Designing a minibinder against a phage head closure protein

A phenylalanine in a loop near the N terminus was the most distinctive residue of this site on the phage head closure protein from Exiguobacterium. Side chains from two helices of a 75-residue minibinder gathered around it. All structures and binding effects here were computed estimates, and none was tested by experiment.

Target sequence: MFDFRPHEIALVFPSTGGSYDEAGSYIPGDSPPDEVIDAHVDVLSGSEYERAQKVAADTNVIIYIDYRDDLDERIKVRHKGKTYSVSALISQGGLDETLALYAKEVE

Starting binder: SEKEELEEAEEAFVEAMKELMEKLENGEEIEDEEIEDTKENFERFYRHYQIAKGDVGDSPAILFQGSKILSKLLA

This is the structural model for those sequences.
């Protein structure tokens, strides 16, 4: 049976308002919890990889999610045990409004 | 070519899906055959997307959108 369901990812939001303790160790501030959403993760190769470099250097995946206006490049994405940083967010149309996240795997 | 076959399959799927979406928006009835035809078009589109690997244009966005819409229609 063919599975029509999209992939799943987790959005990871940055913390804000961090501080240091008496020992000089960093104490991160508040951050929202991770958000699990539907997505499609397209791992780039060949000509698609080369074209993506024109939008954002070092991009090796494009992650497609439903359109929203509350995200910026500070988020991270987790998918199948890998973490990605986002370099660009590009809106796209078609059958429905979509946000394309140009991203690269972080170590 | 693999890219041309992907473009044709995508176009067929998009046309079928837009017809279903327009009917849903207008409150019209959708026959089971129309749903099955759209599912078959999506499956063909997805298969060509997998074969074309590395030269897929904007197909991944359409594929994501189709996955979401079909999953909701079939839930």
């Amino acid at each position: 049976m063919f599975d029509f369901r999209p992939h799943e990812i987790a959005l990871v939001f940055p913390s804000t308002g961090g501080s240091y303790d008496e020992a000089g160790s960093y104490i991160p501030g508040d951050s929202p919890p991770d958000e699990v959403i539907d997505a499609h993760v397209d791992v780039l190769s060949g000509s698609e990889y080369e074209r993506a470099q024109k939008v954002a250097a070092d991009t090796n995946v494009i992650i497609y999610i439903d359109y929203r206006d509350d995200l910026d490049e500070r988020i991270k994405v987790r998918h199948k045990g890998k973490t990605y940083s986002v370099s660009a967010l590009i809106s796209q149309g078609g059958l429905d409004e979509t946000l394309a996240l140009y991203a690269k795997e972080v170590e | 070519s693999e890219k041309e076959e992907l473009e044709e399959a995508e176009e067929a799927f998009v046309e079928a899906m837009k017809e279903l979406m327009e009917k849903l928006e207008n409150g019209e009835e959708i026959e089971d055959e129309e749903i099955e035809d759209t599912k078959e078009n999506f499956e063909r589109f997805y298969r060509h997307y997998q074969i074309a690997k590395g030269d897929v244009g904007d197909s991944p966005a359409i594929l994501f959108q189709g996955s979401k819409i079909l999953s909701k229609l079939l839930a």

That phenylalanine, target F4, lay beside target F2. Binder helix 1 met target L95 in another loop, while binder F64 in helix 3 rested on the strands around target H40 and Y64. Each step mutated the binder and was compared with the best design so far, called the reference, which was initially the starting binder.

Step 1. The binder with F42Y/Y49V/Q65A was a weaker predicted hit than the reference. In helix 2, Y42 kept the packing on target F2 and F4, but V49 lost the tyrosine's hydrogen bonds to target H40 and D42. In helix 3, A65 still touched target L95 but gave up target D96 and a hydrogen bond to T98. These polar losses may have explained the decline.

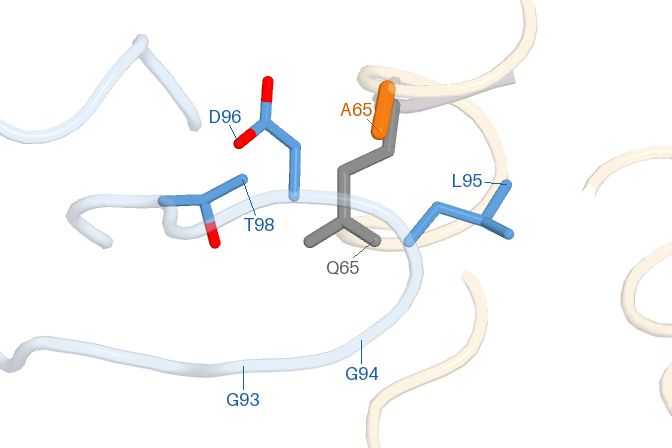
Q65A near target L95, D96 and T98, with the old side chain gray, the new one orange and target residues blue. These views use one predicted model apiece and draw its polar contacts as dashes; only those that persist from model to model count as bonds in the text.

Step 2. With D32K/S71Y, the modelled complex seemed more loosely bound. Position 32 in helix 2 had no lasting target contact with either charge. In helix 3, Y71 packed on target R5, replacing the serine's hydrogen bond to the target F4 backbone, and binder S67 lost contact with target P6. Neither mutation could be blamed individually.

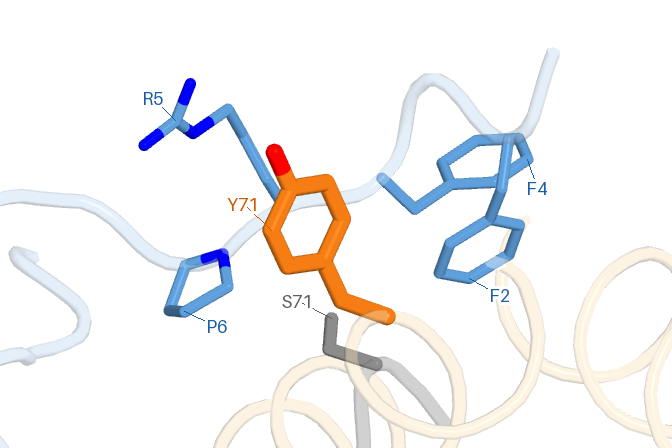
S71Y beside target F4, R5 and P6.

Step 3. M21K/K39A/F42Y rendered the binder stickier toward the target in the prediction. In helix 1, K21 preserved the methionine's packing on target L95 and added a hydrogen bond to its backbone and a salt bridge with target D96. Lysine's greasy stem and charged tip plausibly suited this leucine–aspartate pair. In helix 2, A39 stayed against target F4, and Y42 against F2 and F4. The three mutations shared the credit and were carried forward as the new reference.

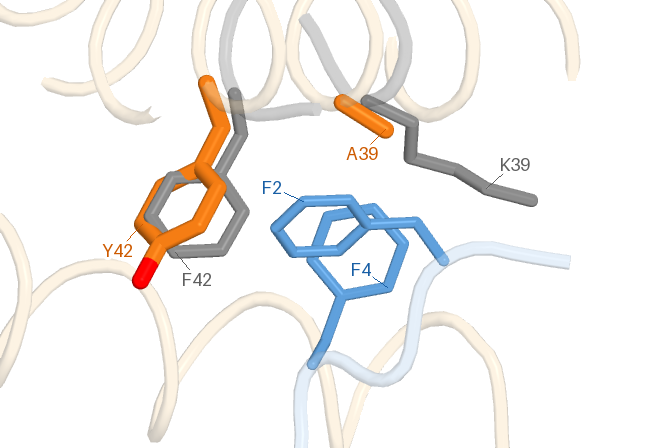
F42Y and K39A with target F2 and F4.

Step 4. The binder with E43F/P60T/L70R was a far weaker predicted hit, with no dependable placement on the target. In the reference, E43 in helix 2 had touched target F2 and F4, while in helix 3 P60 had rested on target Y64 and L70 on F4. Putting a charge into the nonpolar packing around F4 was one possible cause.

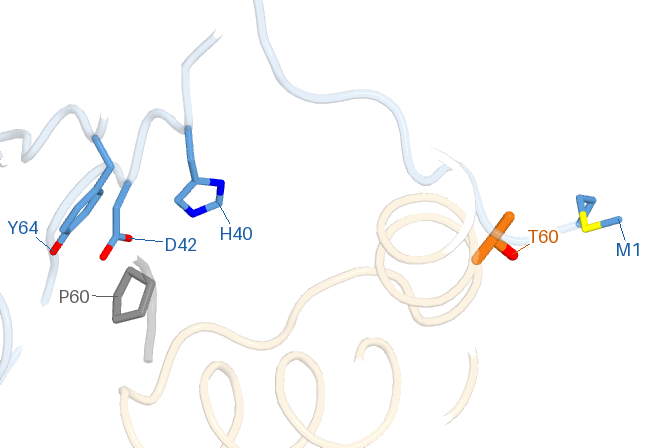
P60T laid onto the earlier design's pose, near target H40, D42 and Y64.

Step 5. With Y49M/V56Q/L74F, the complex seemed more loosely bound in the model. M49 lacked the hydroxyl that had bonded to target D42 and held no persistent contact. Q56, in the loop before helix 3, only grazed target D42, E48 and R51, much as valine had grazed E48. F74 in helix 3 kept target F4 and also reached M1, but the extra contact apparently did not offset the losses.

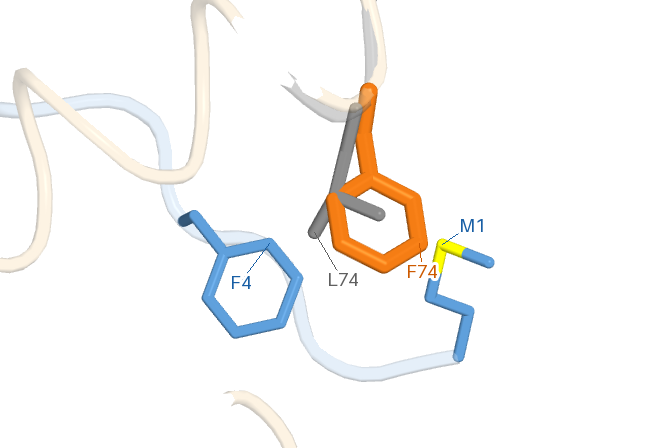
L74F next to target M1 and F4.

Step 6. K21M/Y42M made the binder much less sticky in the prediction. M21 still packed on target L95 but lost the backbone hydrogen bond and the salt bridge with target D96. M42 still touched target F2 and F4, though without an aromatic ring. The result suggested that the lysine's charge, the ring or both mattered.

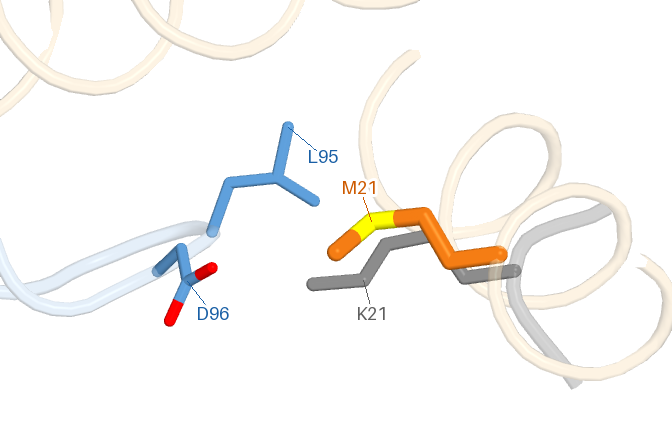
K21M beside target L95 and D96.

Step 7. The binder with D58Q/A61H was a far weaker predicted hit. Loop residue 58 only brushed the target around Q92, before and after. In helix 3, H61 kept the alanine's contacts with target Y64 and T98 and added packing and a backbone hydrogen bond at target G93. The contacts did not explain the drop, although a ring may have been too bulky there.

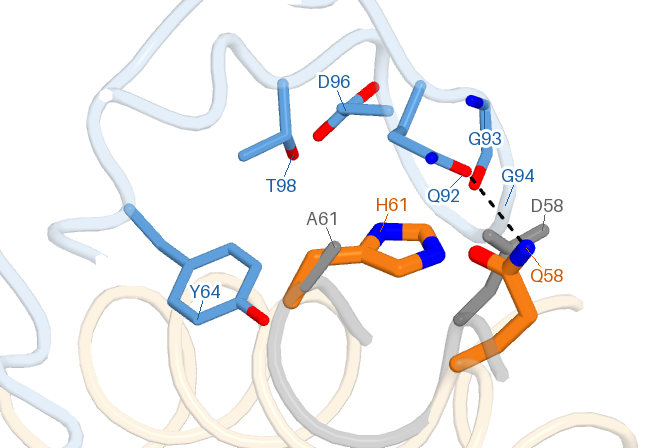
A61H and D58Q near target Y64, Q92, G93 and T98.

Step 8. With E43D/I62M, the predicted complex seemed much more loosely bound. Glutamate had packed on target F2 and F4, whereas the shorter D43 scarcely reached F2. In helix 3, M62 retained target G94 and added L95. Lost reach at 43, or the greater flexibility of methionine, could have been responsible.

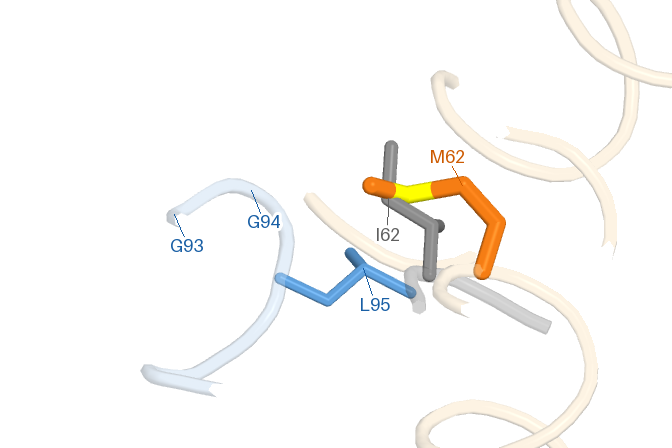
I62M along target G93, G94 and L95.

Step 9. In the model, K21P/Y46L/S71Y left the binder far less sticky, and its position on the target was uncertain. The mutations removed the lysine that had engaged target L95 and D96, the helix 2 ring that had lain on target F2, and the serine beside target F4 and R5. Proline lacks a backbone NH and may also have disrupted helix 1.

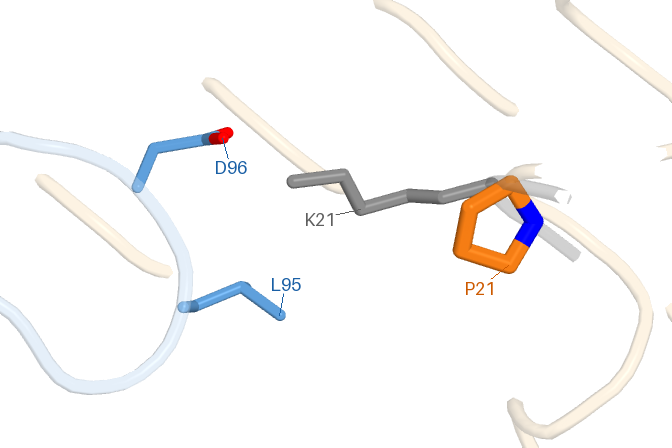
K21P laid onto the earlier design's pose, beside target L95 and D96.

Step 10. The binder with F64Q/K68M was a far weaker predicted hit and found no reliable binding position. Binder F64 had covered target P6, D38, A39, H40, Y64, I65 and D66. One helical turn away, K68 had touched target P6 and formed a salt bridge with D66. Losing both the broad ring and the charge probably undermined the center of the interface.

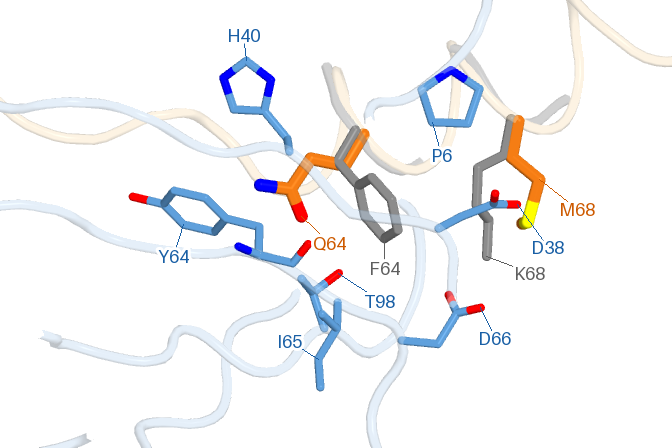
F64Q and K68M laid onto the earlier design's pose, near target P6, H40, Y64 and D66.

Step 11. With F13L/E43W/F64W, the complex seemed far more loosely bound in the prediction, and no trustworthy arrangement emerged. F13 in helix 1 had only skimmed target L95. The tryptophans replaced residues that had packed on target F2 and F4 and on the central strands, and either might have been too large.

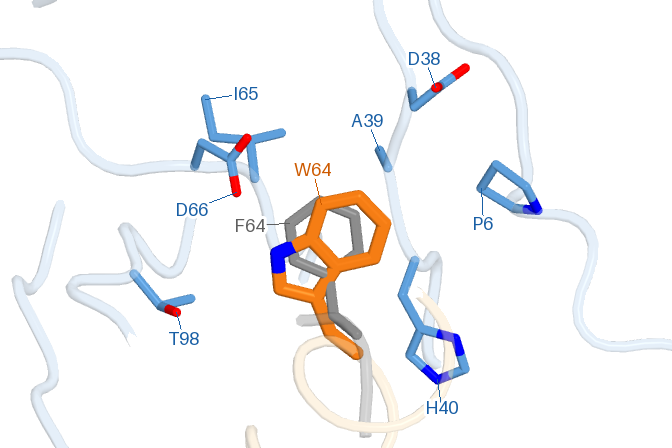
F64W near target P6, D38, H40 and D66.

Step 12. Y49N/S67Y was predicted to render the binder much less sticky, with its docking left unresolved. Asparagine was polar but perhaps too short to replace the tyrosine's hydrogen bond to target D42. S67 in helix 3 had sat lightly against target F4 and P6, where a large ring may not have fitted.

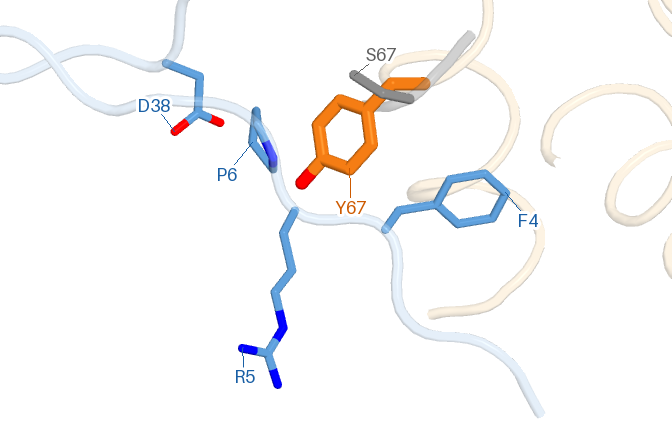
S67Y near target F4, R5, P6 and D38.

Step 13. The binder with V14Y/A61H was a far weaker predicted hit. In helix 1, Y14 reached target G94 and L95, where valine had made no regular contact, and H61 added target Q92 to Y64 and T98. However, the binder shifted: its A39 and Y42 left target F4, its Y46 and Y49 moved onto F4, and its K21 lost the salt bridge with target D96. The added bulk seemed to have displaced existing interactions.

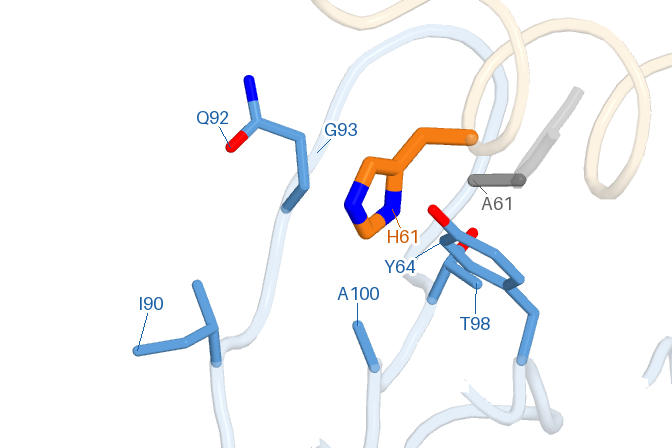
A61H among target Y64, Q92 and T98.

Step 14. With Y49M/Q65H/G66F, the modelled complex seemed much more loosely bound. M49 again lost the bond to target D42. Q65 had hydrogen-bonded to target D66 and T98 and packed on L95 and D96, but H65 touched only target E97. Binder G66 in helix 3 had grazed target L95, yet F66 found no stable partner. Binder M17 and K21 also lost L95, suggesting a disturbed fit along that loop.

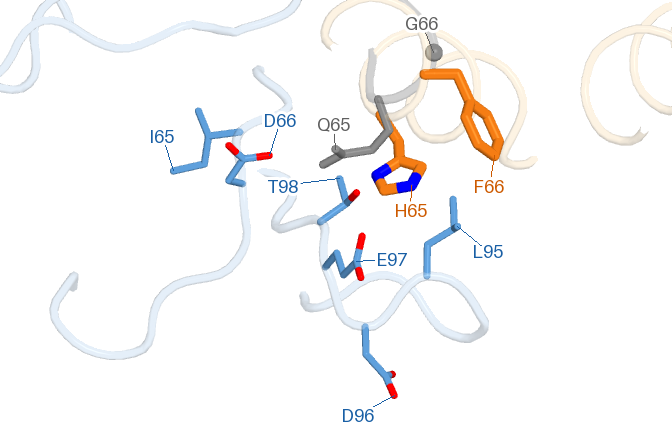
Q65H and G66F near target D66, L95, E97 and T98.

Step 15. M17A/S71Y made the binder stickier in the prediction, and both mutations entered the new reference. A17 in helix 1 kept the methionine's contact with target L95, and binder F13 regained its packing there, perhaps given room by the alanine. Y71 extended the serine's contacts with target F4 and R5 to include P6, as might suit a broad ring. Binder K21 gained packing on target D96 but lost its hydrogen bond to the L95 backbone. S71Y had also appeared in two poorer designs, so its value could not be separated from the accompanying mutations.

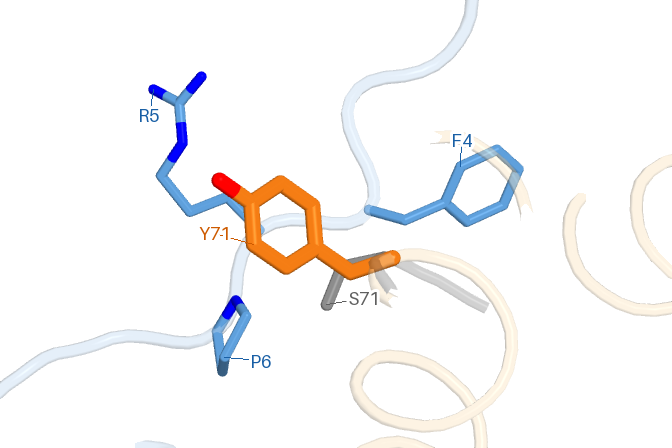
S71Y against target F4, R5 and P6.

Step 16. The binder with D32K/D58N was a weaker predicted hit than this reference. Position 32 again stayed off the target. N58 formed a hydrogen bond to target Q92, which aspartate had only brushed, while binder F13 lost target L95. The contacts offered no clear explanation, though both designs containing D32K had declined.

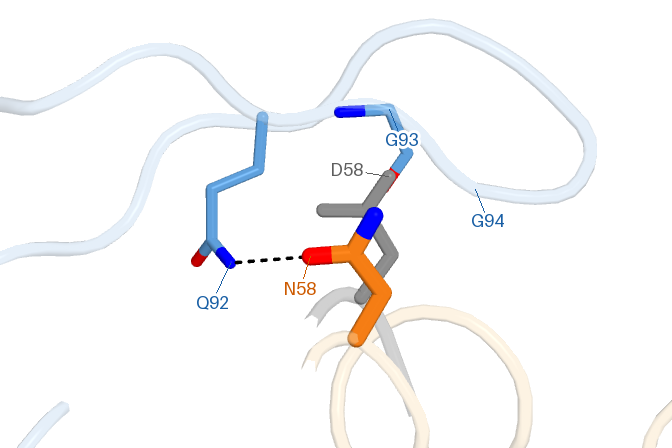
D58N beside target Q92, G93 and G94.

The best design was that of step 15, carrying M17A/M21K/K39A/F42Y/S71Y. It was predicted to bind far better than the starting binder, and its interface was modelled with confidence.

Final binder: SEKEELEEAEEAFVEAAKELKEKLENGEEIEDEEIEDTAENYERFYRHYQIAKGDVGDSPAILFQGSKILYKLLA

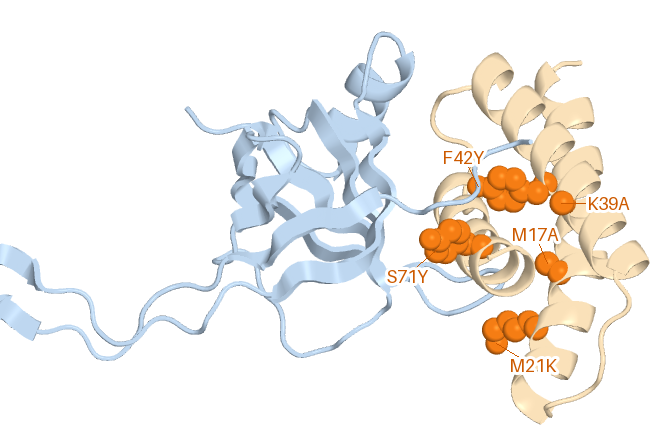
The whole final complex, with the target pale blue, the binder pale orange and side chains that differ from the start as orange spheres.

Because the mutations came in groups, the preferences of this target remained inferences. Around target F2, F4 and P6, the predictions favored aromatic rings at binder positions 42, 46 and 71, leucines at 70 and 74, alanine at 39 and glutamate at 43. On the central strands they favored binder F64, supported by K68 against target D66, Q65 bonding to target D66 and T98, and Y49 bonding to target D42. At target L95 and D96, they favored nonpolar packing from binder F13, A17 and I62, with lysine at 21.

The predictions disfavored designs that removed those polar partners, put proline in helix 1, or placed rings at the small binder positions 14, 61, 66 and 67. Added contacts often accompanied weaker predicted binding, so the pattern favored was to preserve the fit at target F4, the central strands and L95 together.